The starting design was a 76-residue helical minibinder directed at a polynucleotide kinase (PNKP) phosphatase domain-containing protein. All structures and changes in binding described here were computed, and none was measured in the laboratory.

Target sequence: MDQATQAYIFCDLDGCLALNDHRGHLVPTGEARNDSEAWREYVMACRFDVLNYTIDSLIRGLAGAGYFIQIGTGRMEYARGVTAEWLLRHSVPFGNVMHRADDDYRPNALVKEAMLDTCIAQFGALPSMAIEDDPDTIAMYHRRGVNVLSVATRSSCLTI

Starting binder sequence: MKLSKEMRIAQEKLIAQNLFQFVKASKEELAKSSSDDDAYEEVLRLAELAKKKLKRHGFNPSIIEDFEEKIKKLLQ

Predicted complex (target, then binder):
Amino acid sequence: MDQATQAYIFCDLDGCLALNDHRGHLVPTGEARNDSEAWREYVMACRFDVLNYTIDSLIRGLAGAGYFIQIGTGRMEYARGVTAEWLLRHSVPFGNVMHRADDDYRPNALVKEAMLDTCIAQFGALPSMAIEDDPDTIAMYHRRGVNVLSVATRSSCLTI
Amino acid sequence: MKLSKEMRIAQEKLIAQNLFQFVKASKEELAKSSSDDDAYEEVLRLAELAKKKLKRHGFNPSIIEDFEEKIKKLLQ
């Protein structure tokens, strides 16, 4: 089938669509930082993340214009249920969600690049834009020729 | 960007298929970390939210019907 390529947006959750400042105190310390079970409480508290209304409004407008909204998150697969509930409860206009595998401990930028490669294989094109807050991931997008909307880590949504 | 009717239906099928897989994978993950009763209740709630998403966005009725049947089988 030689139809027009489906344009899509590659949107991050943590630090972009989902604001997670409230759970910073749950980050493991010392040797526990190397224990995946120690991170579970921190990750699962994402149920209570605050929706970034500006980013939600942006992707809602893009979805209304016909863009497929591809969410890619560094959250482990075990958070799939609480993430699904959160996205659905907030009526986020996502078309799909990709999670980091439970046993994938690579830095975020590498995980996101693998997800990008999967999306390129699926859609036959680069995303029209990525939405991201992590500097290393943003640098990866620039190397790959992907337009990036950079989200400030905390103040841009609150200082308008 | 405007989608043809055929492209819109194809997009809706893809989204509904992805949403079903998302619920299915979520069910499998919840079963590992919760009591059977708590996991089942949460999956039911998730499935209802998923059905609501498709209806709210005005998906083609046949696509919604297919999704609902798949969810029914998943929960049995």

The binder lay against the target through its first two helices. On helix 1, Leu14 and Ile15 rested on the target's Phe68, Leu19 met Phe94, and Phe22 sat among Arg80, Ala84, Phe94 and Val97. The binder's Gln11 and Asn18 added hydrogen bonds.

On helix 2, Leu46, Leu49 and Lys53 gathered around the target's Leu88. The binder's Arg45 formed a salt bridge with the target's Glu85, and its Arg56 hydrogen-bonded to Ser91. Each swap was made in the current lead, initially this design, and judged against it.

## Design 1: Leu46

With leucine 46 changed to glutamate, the binder was predicted to bind far less tightly. The leucine had lain against the target's Ala84, Glu85 and Leu88, whereas the variant could not be placed reliably. A carboxylate here would probably be partly buried in nonpolar surroundings and repelled by Glu85. The swap was dropped.

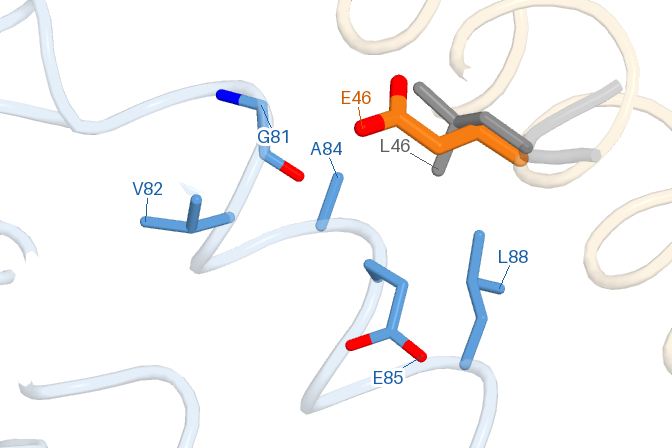
Leucine 46 to glutamate, overlaid on the earlier pose near Ala84, Glu85 and Leu88, with the old side chain gray, the new one orange and target residues blue. The close-ups each come from a single predicted structure, whose polar contacts are dashed; the text goes by what most predictions agree on, which may be fewer bonds.

## Design 2: Leu3

Where leucine 3 was changed to valine, the modelled affinity fell. In the binder's N-terminal loop, leucine had grazed the target's Gly66, and valine grazed both Ala65 and Gly66. Such marginal contacts did not explain the loss, and the starting design remained the current lead.

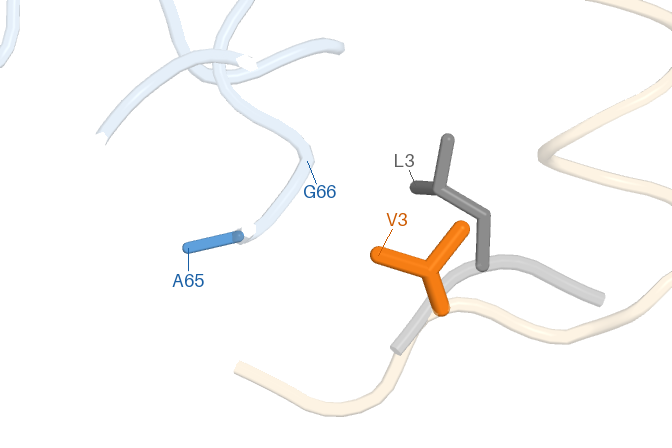
Leucine 3 to valine, with the target's Ala65 and Gly66.

## Design 3: Lys53

The computed interaction benefited from swapping lysine 53 to glutamine. Lysine had lain against the target's Leu88 and Phe94, hydrogen-bonding to the backbone of Val92 and Phe94. Glutamine kept only the Leu88 contact and the Val92 bond, but the binder's His57, one turn along helix 2, now bonded to the backbone of Ser91 and rested on Pro93.

A shorter, uncharged side chain may have been easier to bury and allowed the helix to settle against this target loop. This design became the current lead.

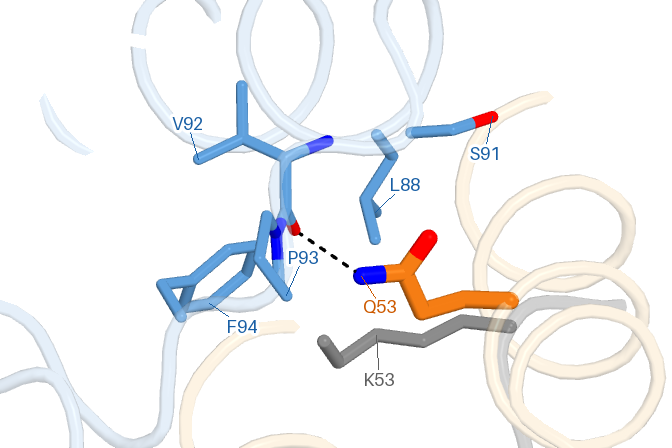
Lysine 53 to glutamine, with the target's Leu88, Val92, Pro93 and Phe94.

## Design 4: Ser26

With serine 26 changed to histidine, the binder was expected to bind about as tightly. On helix 1, serine had only brushed the target's Arg80 and Gly81, while the larger ring settled onto Gly81.

Elsewhere, the binder's Met7 gained contact with the target's Ala4, but Leu19 and Arg45 lost their packing against the target's Leu88 and Glu85, respectively. The binder's Glu42 also approached the like-charged Glu85. Gains and losses may have cancelled, and serine was retained.

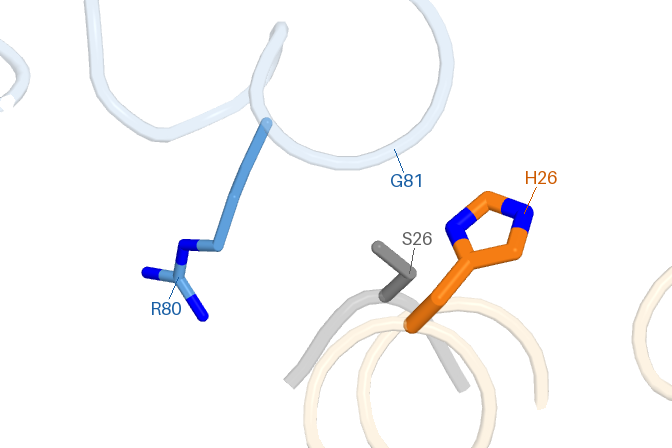
Serine 26 to histidine, with the target's Arg80 and Gly81.

## Design 5: Phe22

Where phenylalanine 22 was changed to isoleucine, the predicted affinity climbed. In the current lead, the ring had pressed against the target's Arg80, Phe94 and Val97, whereas isoleucine made only glancing contact with Ala84, Phe94, Asn96 and Val97.

Added contact therefore could not account for the gain. The rigid ring may have been too bulky for the space between helix 1 and the target. This design, carrying Ile22 and Gln53, became the current lead.

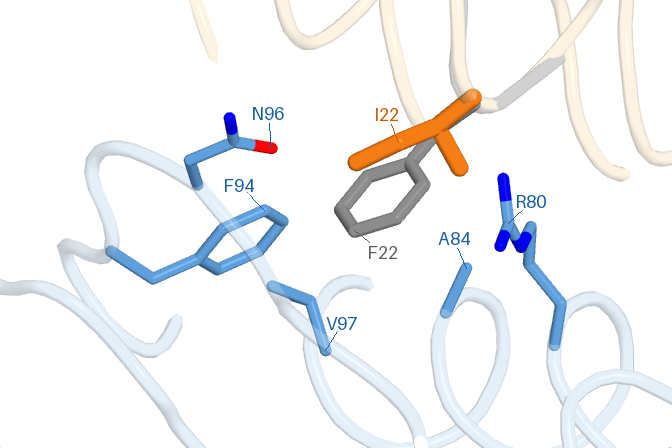
Phenylalanine 22 to isoleucine, with the target's Arg80, Ala84, Phe94 and Val97.

## Design 6: Ser26

The modelled interaction was essentially unaffected by serine 26 to histidine, this time made alongside Ile22. Histidine again rested on the target's Gly81, which serine had scarcely reached. The binder's Gln53 gained contact with the target's Ser91, while Leu19 once more lost the target's Leu88. The ring seemed to trade one contact for another, and it was not kept.

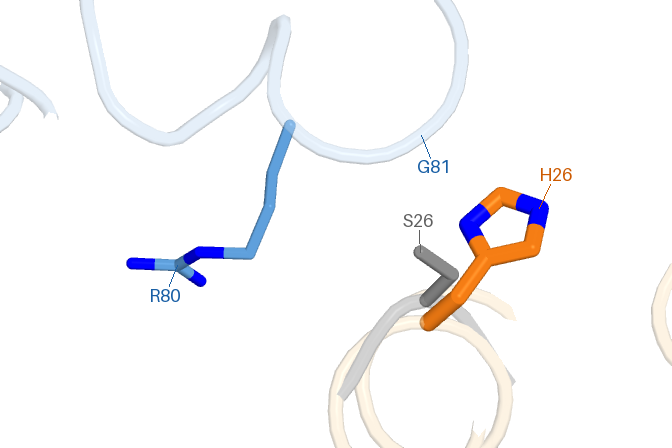
Serine 26 to histidine in the Ile22 background, with the target's Arg80 and Gly81.

## Design 7: Met1

With methionine 1 changed to valine, the binder appeared in the model to hold the target about as tightly. Methionine had skimmed the target's Ala7 and Ala65. Valine lay against Tyr67 and formed a backbone-to-backbone hydrogen bond with Ala65. Contacts at a chain end may be too easily broken to add much, and the current lead stood.

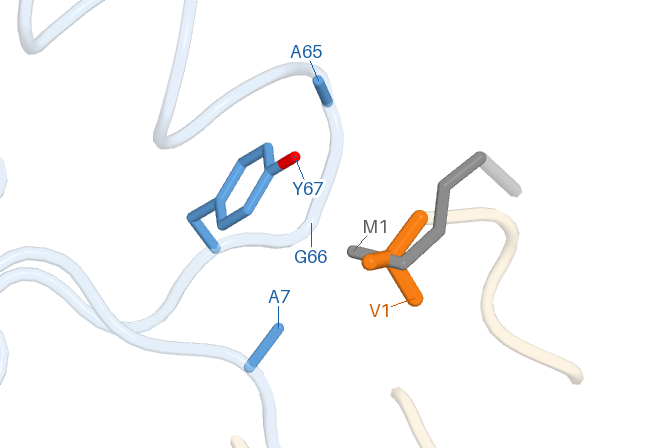
Methionine 1 to valine, with the target's Ala7, Ala65 and Tyr67.

## Design 8: Ile22

Where isoleucine 22 was changed to leucine, the computed affinity was preserved. Leucine fitted against the target's Arg80, Ala84 and Phe94 more closely than isoleucine had. The binder's Met7 also reached the target's Ala4, and Leu49 reached the target's Arg89, from which the binder's like-charged Arg45 drew away.

These changes brought no clear advantage, suggesting that either aliphatic shape suited the site. Isoleucine was retained.

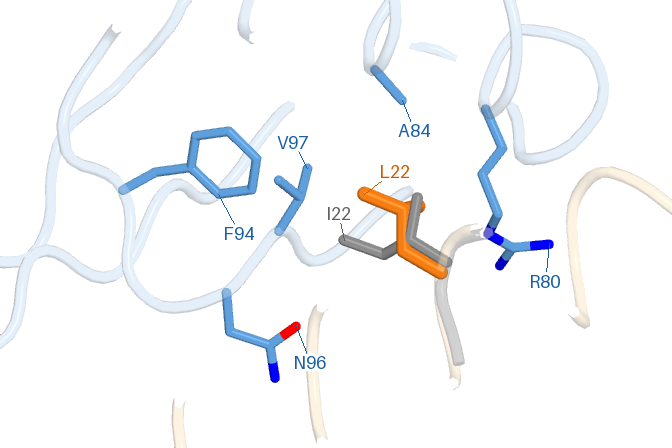
Isoleucine 22 to leucine, with the target's Arg80, Ala84 and Phe94.

## Design 9: Glu65

The predicted interaction was unaffected by swapping the binder's glutamate 65 to lysine. This position lay on helix 3, and neither residue made lasting contact with the target. The reversed charge was presumably too distant to matter, and it was not carried forward.

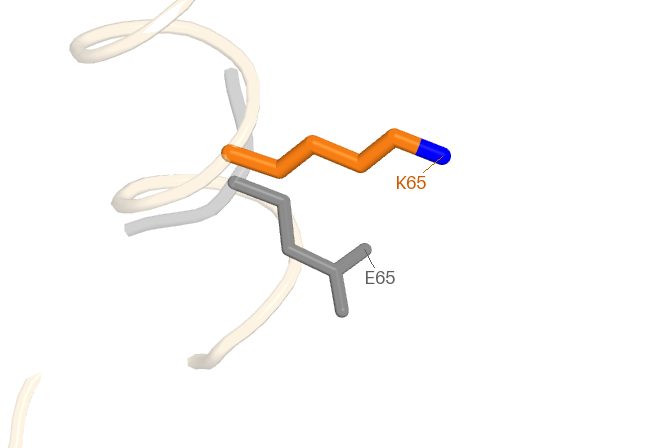
Glutamate 65 to lysine, with no target residue near enough to be drawn.

## Design 10: Leu14

With leucine 14 changed to glutamine, the binder was predicted to bind about as tightly. Leucine had rested on the target's Phe68, while the polar glutamine found no stable partner. The contact seemed dispensable, perhaps because the binder's Ile15 also covered that ring. The current lead was unchanged.

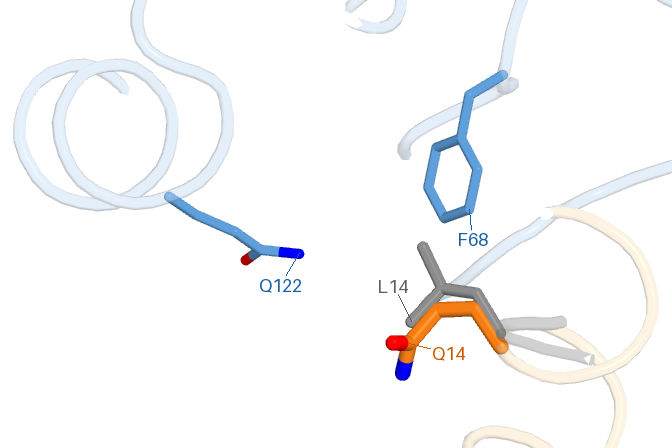
Leucine 14 to glutamine, with the target's Phe68 and Gln122.

## Design 11: Leu3

Where leucine 3 was changed to phenylalanine, the modelled affinity held steady. In the current lead, leucine lay against the target's Gly66, and the ring did the same. Its extra nonpolar surface found no further partner, and the swap was set aside.

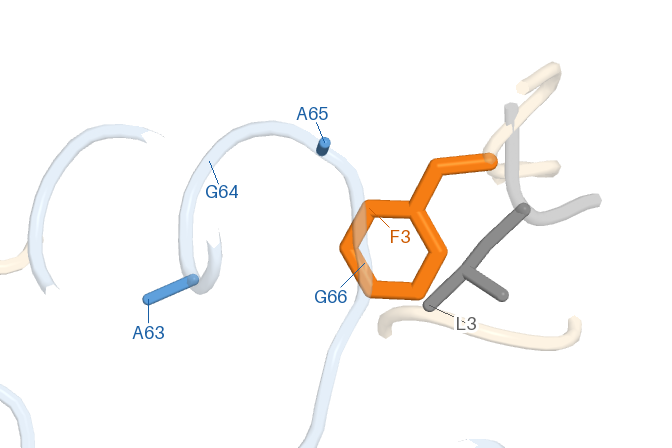
Leucine 3 to phenylalanine, with the target's Ala65 and Gly66.

## Design 12: Met1

The computed interaction was little altered by methionine 1 to lysine. Methionine's light touch on the target's Ala7 and Ala65 gave way to an equally light one on Ala65 and Gly66. As with valine, the result suggested a terminus largely indifferent to its side chain. Methionine stayed.

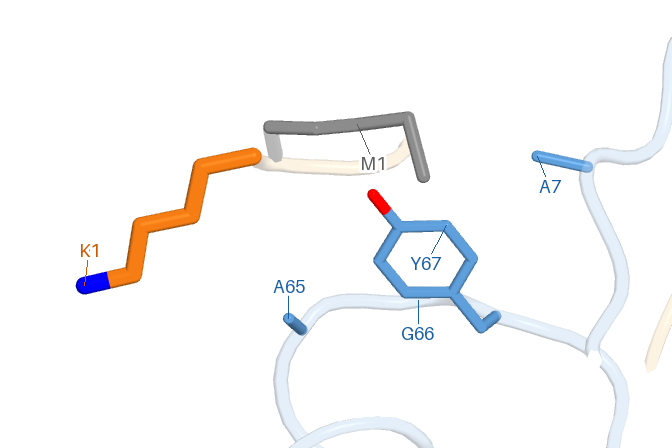
Methionine 1 to lysine, with the target's Ala7, Ala65 and Gly66.

## Design 13: Ile22

With isoleucine 22 changed to glutamine, the binder was expected to bind just about as tightly. Where isoleucine had fitted loosely, glutamine hydrogen-bonded to the target's Arg80 and lay against Arg80, Ala84 and Val97. The binder's Leu49 again reached the target's Arg89 as Arg45 moved away from it.

The hydrogen bond may have repaid the cost of burying an amide. Since isoleucine, leucine and glutamine fared alike, size seemed to matter more here than polarity. The current lead kept Ile22.

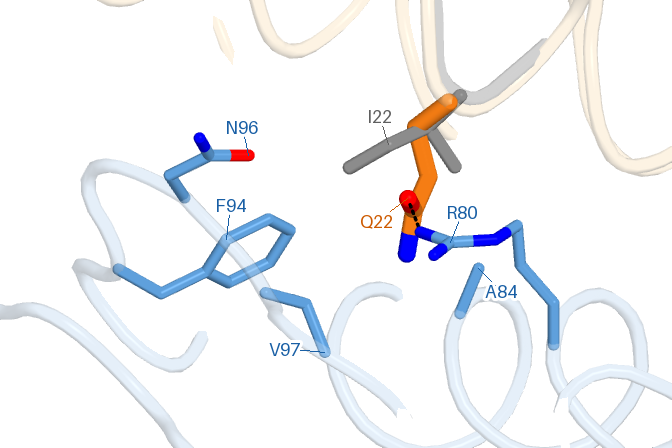
Isoleucine 22 to glutamine, with the target's Arg80, Ala84 and Val97.

## Design 14: Gln53

Where glutamine 53 was changed to isoleucine, the predicted affinity fell sharply. Glutamine had contacted the target's Leu88 and bonded to the backbone of Val92, but the variant yielded no dependable arrangement of the complex. A nonpolar side chain branched close to the helix may have crowded the target loop or shielded its polar backbone from water. The swap was discarded.

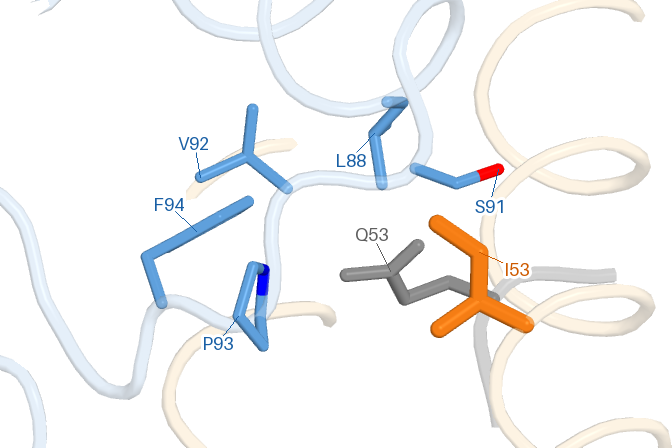
Glutamine 53 to isoleucine, with the target's Leu88, Val92 and Phe94.

## Design 15: Leu3

The modelled interaction was unaffected by leucine 3 to alanine. The short methyl group lost leucine's contact with the target's Gly66 and made no steady replacement. With both alanine and phenylalanine tolerated, the earlier loss with valine, seen in the starting background, could not be put down to size. Leucine was retained.

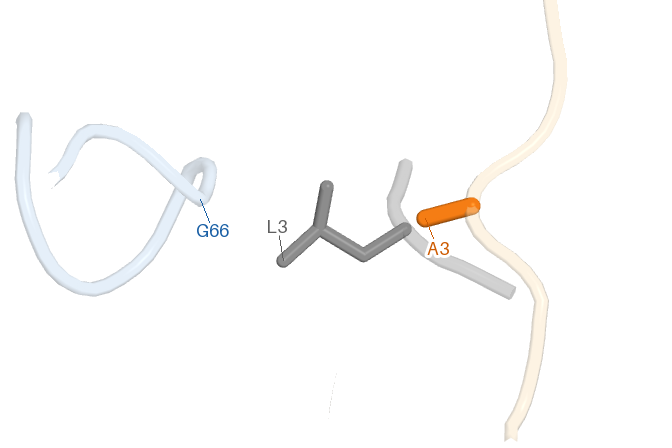
Leucine 3 to alanine, with the target's Gly66.

## Design 16: Arg56

With arginine 56 changed to lysine, the binder was computed to bind about as tightly. Lysine preserved the hydrogen bond from helix 2 to the target's Ser91 and also leaned against that residue. Either long, positively charged donor apparently served, and the current lead kept arginine.

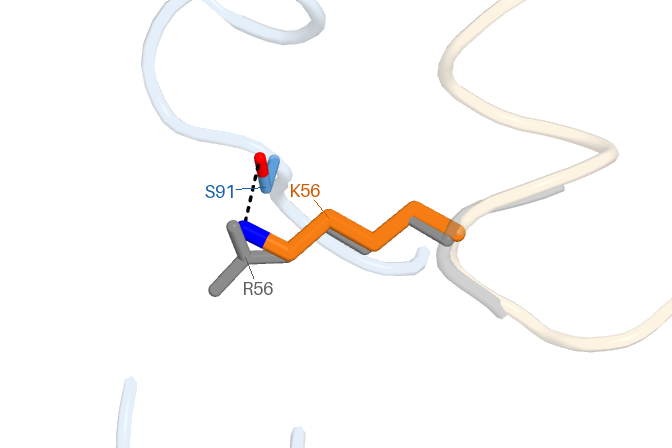
Arginine 56 to lysine, with the target's Ser91.

## Design 17: Gln53

Where glutamine 53 was changed to serine, the predicted affinity was preserved. Serine only grazed the target's Leu88 and lost the bond to the Val92 backbone, so that bond was apparently not essential. What glutamine and serine shared, unlike lysine or isoleucine, was an uncharged polar side chain. Glutamine was retained.

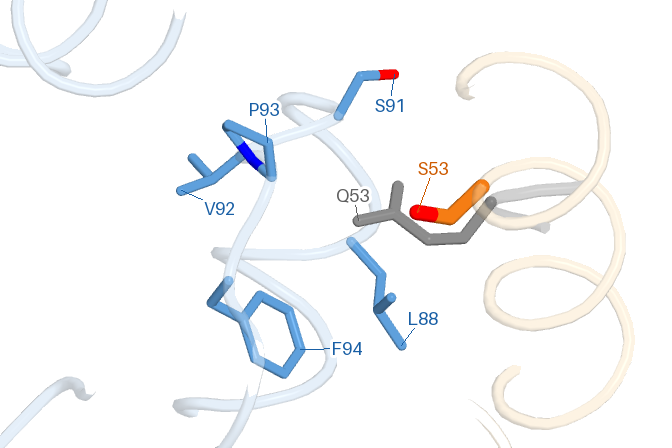
Glutamine 53 to serine, with the target's Leu88 and Val92.

## The final design and the target's preferences

The best design overall was design 5, which combined lysine 53 to glutamine with phenylalanine 22 to isoleucine. It was predicted to bind far more tightly than the starting design, through a confidently modelled interface.

Final binder sequence: MKLSKEMRIAQEKLIAQNLFQIVKASKEELAKSSSDDDAYEEVLRLAELAKKQLKRHGFNPSIIEDFEEKIKKLLQ

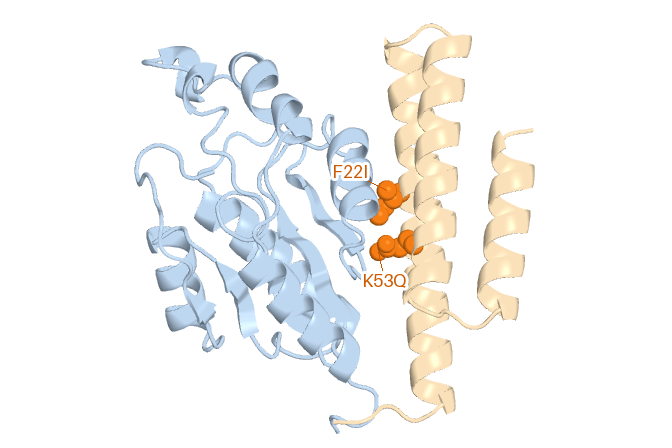
The whole final complex, with the target pale blue, the binder pale orange and the swapped side chains, Ile22 and Gln53, as orange spheres.

The predictions favored a nonpolar core in which the binder's Ile15, Leu19, Leu46 and Leu49 covered the target's Phe68, Phe94, Ala84 and Leu88. Around it lay hydrogen bonds from the binder's Gln11, Asn18, Arg56 and His57, and the salt bridge from Arg45 to the target's Glu85. Among these binder positions only 46 and 56 were varied, so the importance of the others rested on modelled contacts alone.

Binder positions 1, 14, 26 and 65 tolerated the swaps tried without predicted gain, position 3 tolerated all but valine, and position 56 accepted either arginine or lysine. The clearest preferences lay at three binder positions. The predictions favored a medium-sized side chain (isoleucine, leucine or glutamine) over phenylalanine at 22, and leucine over a negative charge beside the target's Glu85 at 46. At 53, facing the target loop from Ser91 to Phe94, they favored an uncharged polar residue such as glutamine or serine, and argued against lysine and, above all, isoleucine.